# A nanobody against a Novosphingobium integrase DNA-binding domain-containing protein

The nanobody covers a mostly helical surface of this Novosphingobium protein, where small alanine and glycine residues lie among leucines and charged side chains.

Target sequence: MPLKELEVKYAPRRQRPYKLSDGGGLHVLVQPNGSKLWRLKYRFNGKEKLLSFGKYPDVTLATARAKRGEAKALLADGVDPAALRQAEQKEPSVGFGDCLTGSTMPFRRHDR

Starting nanobody: EVQLVESGGGLVQAGGSLRLSCVASGITISNKYMAWYRQPPGNERDWVATIGIGSRVYADSVKGRFTVSRDNAKNTLYLQMNSLEPEDTATYYCWDLLNRIWGQGTLVTVSS

Predicted structure:
Amino acid sequence: MPLKELEVKYAPRRQRPYKLSDGGGLHVLVQPNGSKLWRLKYRFNGKEKLLSFGKYPDVTLATARAKRGEAKALLADGVDPAALRQAEQKEPSVGFGDCLTGSTMPFRRHDR
Amino acid sequence: EVQLVESGGGLVQAGGSLRLSCVASGITISNKYMAWYRQPPGNERDWVATIGIGSRVYADSVKGRFTVSRDNAKNTLYLQMNSLEPEDTATYYCWDLLNRIWGQGTLVTVSS
Repeated sequence: MPLKELEVKYAPRRQRPYKLSDGGGLHVLVQPNGSKLWRLKYRFNGKEKLLSFGKYPDVTLATARAKRGEAKALLADGVDPAALRQAEQKEPSVGFGDCLTGSTMPFRRHDR
Repeated sequence: EVQLVESGGGLVQAGGSLRLSCVASGITISNKYMAWYRQPPGNERDWVATIGIGSRVYADSVKGRFTVSRDNAKNTLYLQMNSLEPEDTATYYCWDLLNRIWGQGTLVTVSS
């Protein structure tokens, strides 16, 4: 049975971590401290892998399902979704302020 | 500038069919990961389908009724919607997965 939003919202804390599955490898991990993490369990080149999609409620059920759909399309084409995630994180994030003369914008005067 | 412009929405009776178009400019959509999303009235956007290089993946709610495709010569993404139900009523959006660009949306209303 696919999850409902309220099932995720009101999932109780327990002494041990537990999962609520949405199918297709997507689940939310409910941790003892009450945090709720979206993860995708998948296989690539014979290896079982996990990809984190972020925390509920910042990532909603609808957003987590969207991320699963995107990952499934990549997997069907023989592309590891984790490799795409790593490439994104390695690219510098250049904020608008990095390009402005005299800007004190966060992070960006230091090297580029 | 990259733009995605959806069209083809309208009012249709239950059981009917409709084809949505998403014309891209500023990018070539061949071999790109593109998706359709929909936002029912009063709800958040839900993933509908993703098209990759050779892959096409669908949400369970539309599988067998909707088909995503593209025409590289026209730089256009399509969503063929058959056997429409009132629950398919939504604004439909085109999404470019890697450039993270939304279109403006096209409204589909399915009446009983």

Every structure and binding outcome here comes from computation rather than experiment. Numbering runs sequentially along each chain, not by an antibody scheme. All mutations are in the binder, and each mutant is built from and compared with the incumbent, the best design so far.

## Mutant 1

Problem: In CDR3, L97 packs against target E70, while N99 has no steady contact. Is it true that L to R at position 97 and N to R at position 99 would leave binding unaffected?

Solution: No, predicted binding drops. No reliable pose emerges, so neither arginine can be blamed individually.

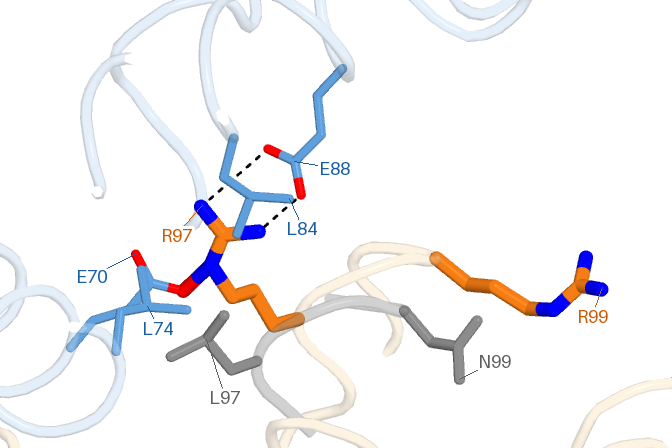
L to R at position 97 and N to R at position 99, with old side chains gray, new ones orange, and target E70, L74, L84 and E88 blue. The close-ups each come from a single predicted structure, whose polar contacts are dashed; the discussion ignores those that don't recur across predictions.

## Mutant 2

Problem: N31 in CDR1 has no steady contact; the backbone of G54 in CDR2 hydrogen-bonds to target D77. Do N to G at position 31 and G to R at position 54 make the binder less effective?

Solution: No, it is predicted to be about equally effective, and the incumbent stays. R54 keeps the backbone bond, which needs no particular side chain, and binder S55 gains contact with target A76.

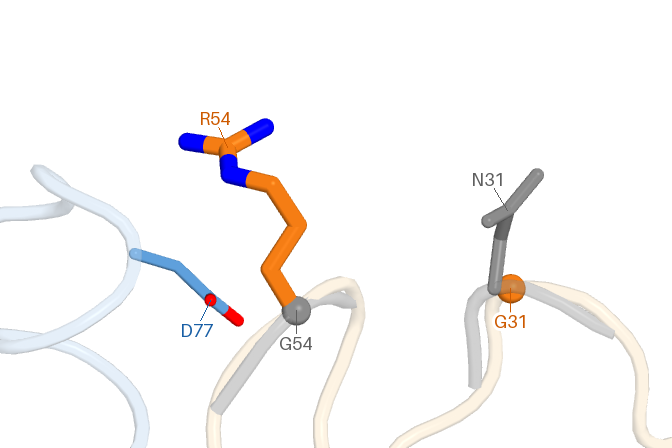
G to R at position 54 and N to G at position 31, with target D77.

## Mutant 3

Problem: S55 in CDR2 rests on target A73 and hydrogen-bonds to its backbone and to target D77. Does S to H at position 55 leave binding intact?

Solution: No, it severely impairs predicted binding. The pose is uncertain, but a bulky ring probably cannot reproduce the small hydroxyl's bonds.

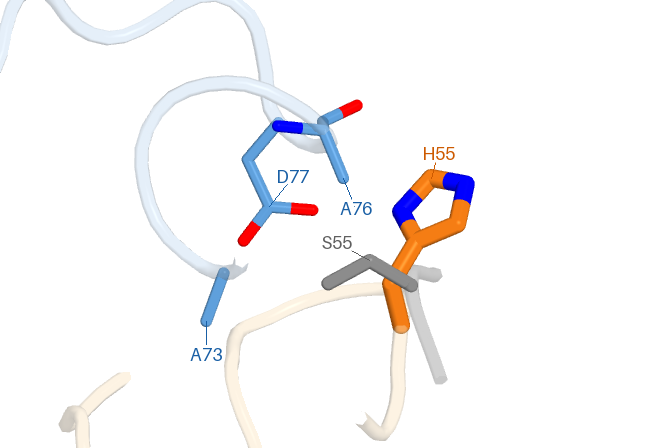
S to H at position 55, with target A73, A76 and D77.

## Mutant 4

Problem: Binder L97 lies against target E70. What does L to I at position 97 do to affinity?

Solution: It lowers predicted affinity, leaving no dependable pose. Isoleucine is similarly hydrophobic, so its branching nearer the backbone may be the difficulty.

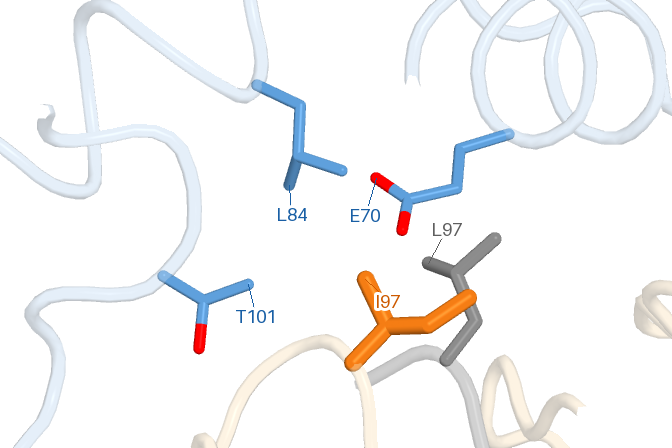
L to I at position 97, with target E70, L84 and T101.

## Mutant 5

Problem: V57 in CDR2 touches target K72 and A73. Evaluate the effect of V to Y at position 57 on affinity.

Solution: Predicted affinity decreases sharply. The binder cannot be placed with confidence; tyrosine is plausibly too large to sit against this helix.

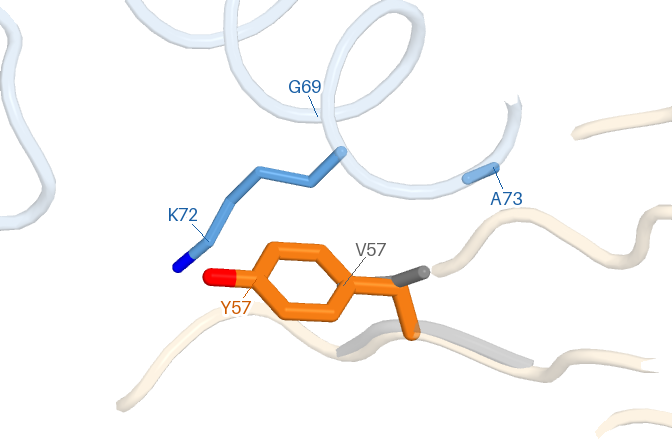
V to Y at position 57, overlaid on the incumbent's pose, with target G69, K72 and A73.

## Mutant 6

Problem: Binder N31 has no steady partner, and L97 meets target E70. Would N to G at position 31 and L to R at position 97 leave binding unaffected?

Solution: No, binding is predicted to drop. Without a trustworthy pose, contacts cannot explain why.

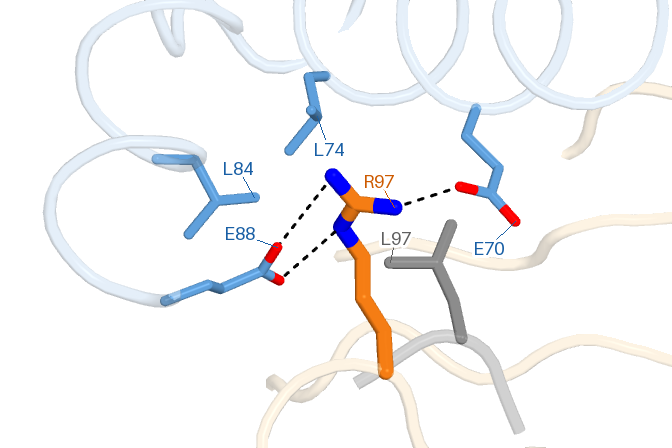
L to R at position 97, with target E70, L74, L84 and E88.

## Mutant 7

Problem: In CDR3, L97 contacts target E70 and R100 grazes target E88. Do L to P at position 97 and R to Y at position 100 make the binder less effective?

Solution: Yes, far less effective in the prediction, with no settled pose. Proline may distort the loop, or losing a positive charge near glutamate may hurt.

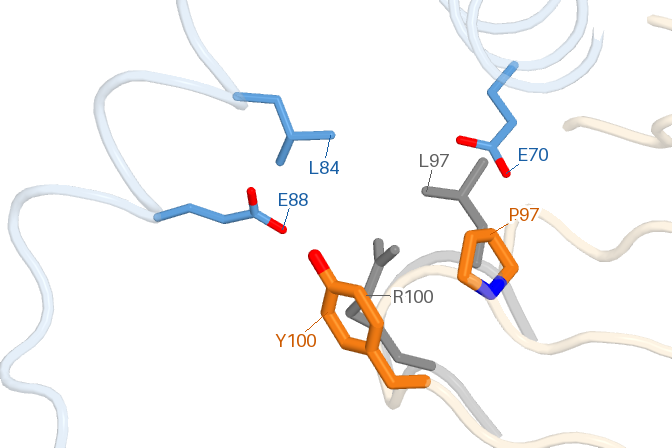
L to P at position 97 and R to Y at position 100, overlaid on the incumbent's pose, with target E70, L84 and E88.

## Mutant 8

Problem: Binder G54 bonds through its backbone to target D77, and L97 touches target E70. Do G to R at position 54 and L to R at position 97 leave binding intact?

Solution: Yes, and predicted binding improves, making this the incumbent. R54 keeps the backbone bond, while R97 forms salt bridges with target E70 and E88. The pose shifts: binder Y37 loses its hydrogen bond to target E70, and binder L98 leaves target L84. Charge pairing plausibly outweighs these losses, but R97 also appears in mutants 1 and 6, so any benefit seems to depend on the accompanying mutations.

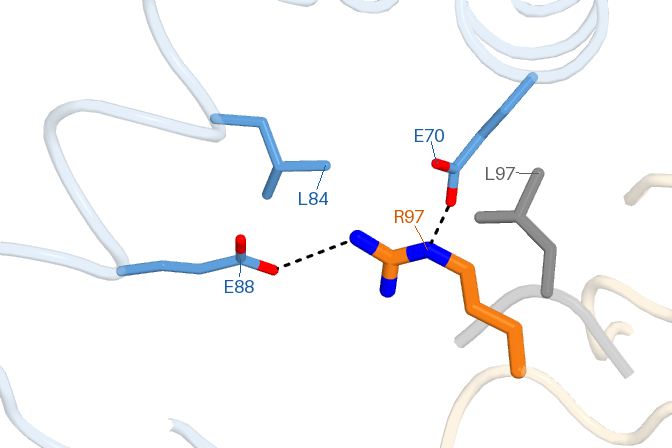
L to R at position 97, with target E70, L84 and E88.

## Mutant 9

Problem: In CDR2, T50 sits against target A73 and G52 brushes target D77. What do T to G at position 50 and G to Y at position 52 do to affinity?

Solution: They greatly lower predicted affinity, and the pose is unresolved. Lost threonine packing or crowding by tyrosine could be responsible.

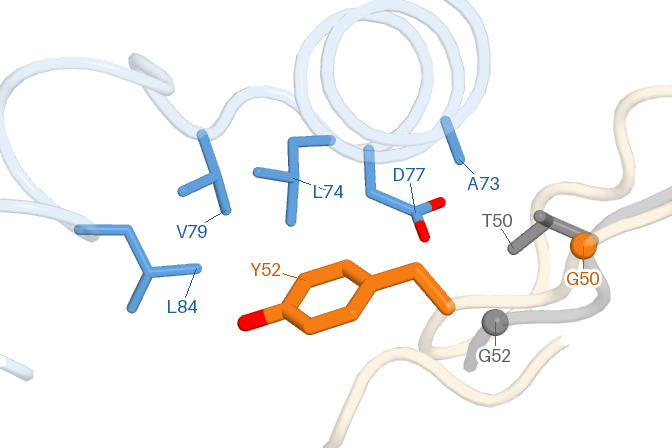
T to G at position 50 and G to Y at position 52, with target A73, L74 and D77.

## Mutant 10

Problem: N99 in CDR3 makes no lasting target contact. Evaluate the effect of N to R at position 99 on affinity.

Solution: Computed affinity increases, and R99 is carried forward. The pose shifts, but R99 finds no steady partner, so contacts do not explain the gain. Longer-range attraction to the acidic patch is one possibility.

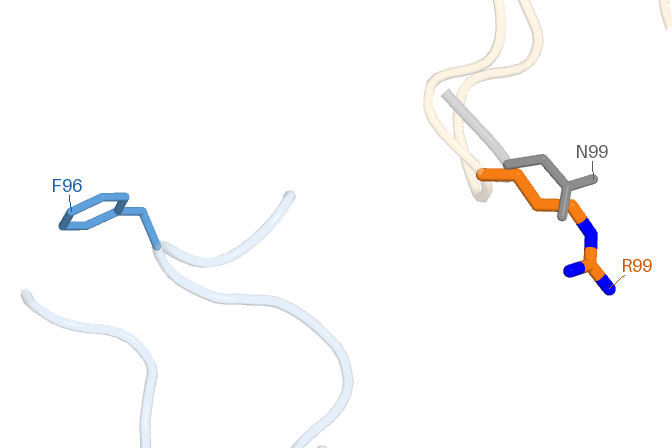
N to R at position 99, with target F96.

## Mutant 11

Problem: Y33 in CDR1 packs against target A73 and L74 and hydrogen-bonds to D77. I53 in CDR2 touches that aspartate and makes a backbone bond to it. Would Y to R at position 33 and I to L at position 53 leave binding unaffected?

Solution: No, predicted binding drops steeply, with no reliable pose. Losing the aromatic ring is a likely cause, although the leucine may contribute.

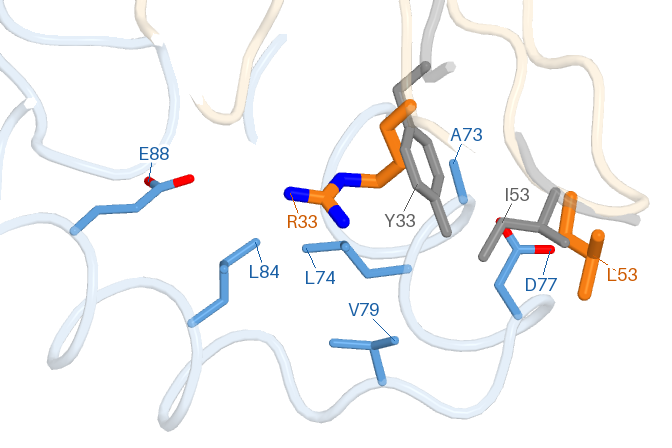
Y to R at position 33 and I to L at position 53, with target A73, L74 and D77.

## Mutant 12

Problem: Binder R97 forms salt bridges with target E70 and E88. Does R to L at position 97 make the binder less effective?

Solution: Yes, it is predicted to be far less effective. Leucine still touches target E70, and binder Y37 regains its bond there as the pose shifts, but the salt bridges vanish. This lone reversal suggests that they matter greatly in the incumbent.

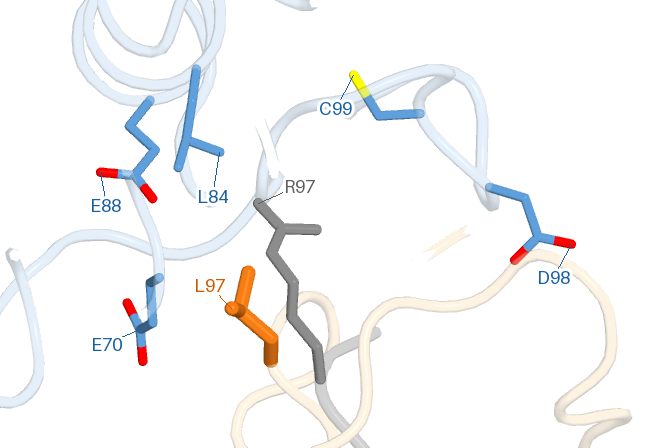
R to L at position 97, with target E70, L84 and E88.

## Mutant 13

Problem: Binder I53 and S55 both hydrogen-bond to target D77, and S55 also contacts target A73 and A76. Do I to V at position 53 and S to G at position 55 leave binding intact?

Solution: No, they badly impair modelled binding and leave the pose uncertain. Glycine removes the hydroxyl and valine offers less packing surface; either could loosen CDR2's hold.

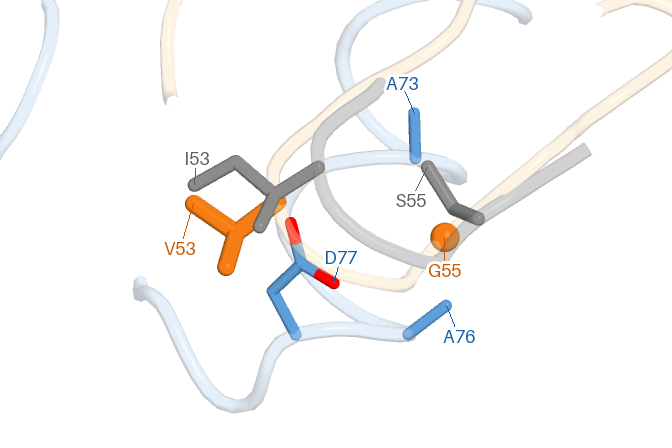
I to V at position 53 and S to G at position 55, with target A73, A76 and D77.

## Mutant 14

Problem: Binder Y33 hydrogen-bonds to target D77, and R97 pairs with target E70 and E88. What do Y to F at position 33 and R to G at position 97 do to affinity?

Solution: They lower expected affinity drastically, and no convincing pose remains. Both remove partners for acidic side chains, which probably explains the loss, though their shares are unknown.

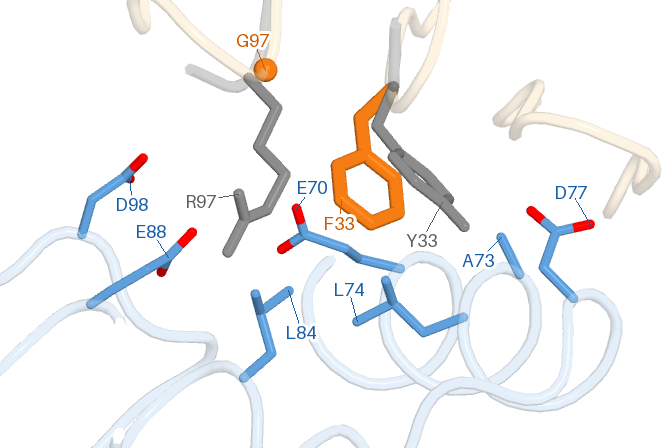
Y to F at position 33 and R to G at position 97, overlaid on the incumbent's pose, with target E70, D77 and E88.

## Mutant 15

Problem: Neither N31 in CDR1 nor I101 in CDR3 steadily touches the target. Evaluate the effect of N to G at position 31 and I to T at position 101 on affinity.

Solution: Predicted affinity increases, and both mutations join the incumbent. Neither new residue makes a steady contact, leaving the gain unexplained; an effect on loop shape is possible.

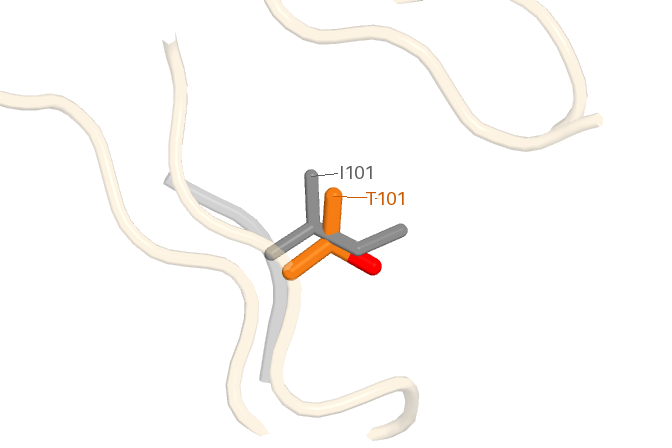
I to T at position 101, with no target residue near enough to draw.

## Mutant 16

Problem: Binder Y33 and S55 both touch target A73 and hydrogen-bond to target D77. Would Y to F at position 33 and S to L at position 55 leave binding unaffected?

Solution: No, predicted binding falls sharply, without a dependable pose. Each mutation removes a hydroxyl, probably depriving target D77 of partners, and leucine may also crowd the helix.

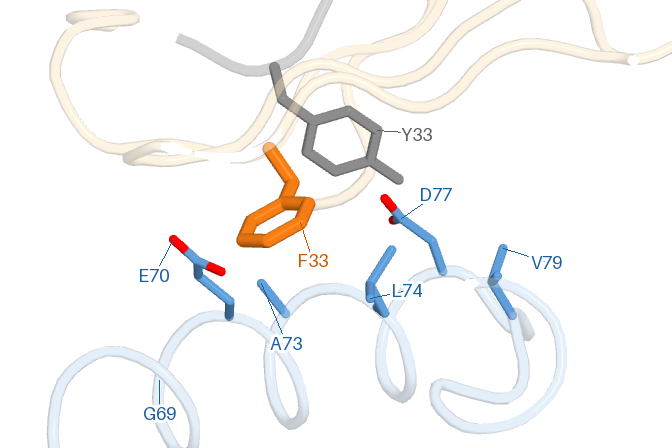
Y to F at position 33, with target A73, L74 and D77.

## What this target wants

The best design is mutant 15, predicted to bind far better than the start, with a confidently modelled interface. Its changed residues are G31, R54, R97, R99 and T101.

Final nanobody: EVQLVESGGGLVQAGGSLRLSCVASGITISGKYMAWYRQPPGNERDWVATIGIRSRVYADSVKGRFTVSRDNAKNTLYLQMNSLEPEDTATYYCWDRLRRTWGQGTLVTVSS

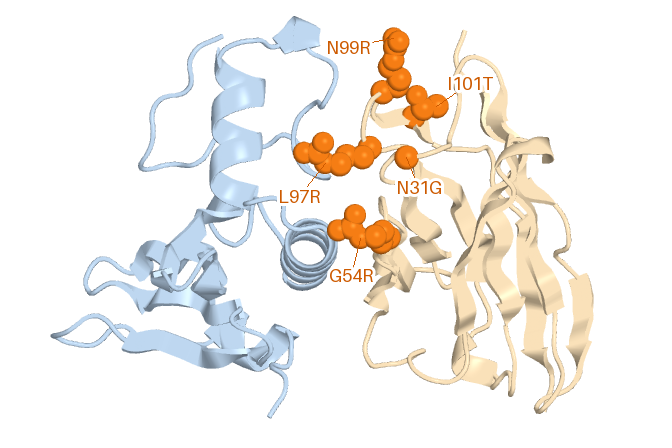
The final complex, with the target pale blue, the binder pale orange and side chains that differ from the start as orange spheres.

The predictions favor surrounding target D77 with hydrogen bonds, from binder Y33, S55 and the backbone at positions 53 to 55. They also favor arginine at position 97, reaching target E70 and E88, although it helps only in designs that also carry R54. Binder R99 and the G31 and T101 pair help without steady contacts.

The target's small helical residues offer close packing: binder T50 and V57 cover target A73, while framework Y37 and W47 cover target A66. Framework E44 hydrogen-bonds to target T60. These framework positions remain untested.

The predictions disfavor bulky residues at positions 55 and 57 and loss of the arginine at 97. Paired mutations also caution against removing the hydroxyls at 33 and 55, or shrinking position 50 while enlarging 52.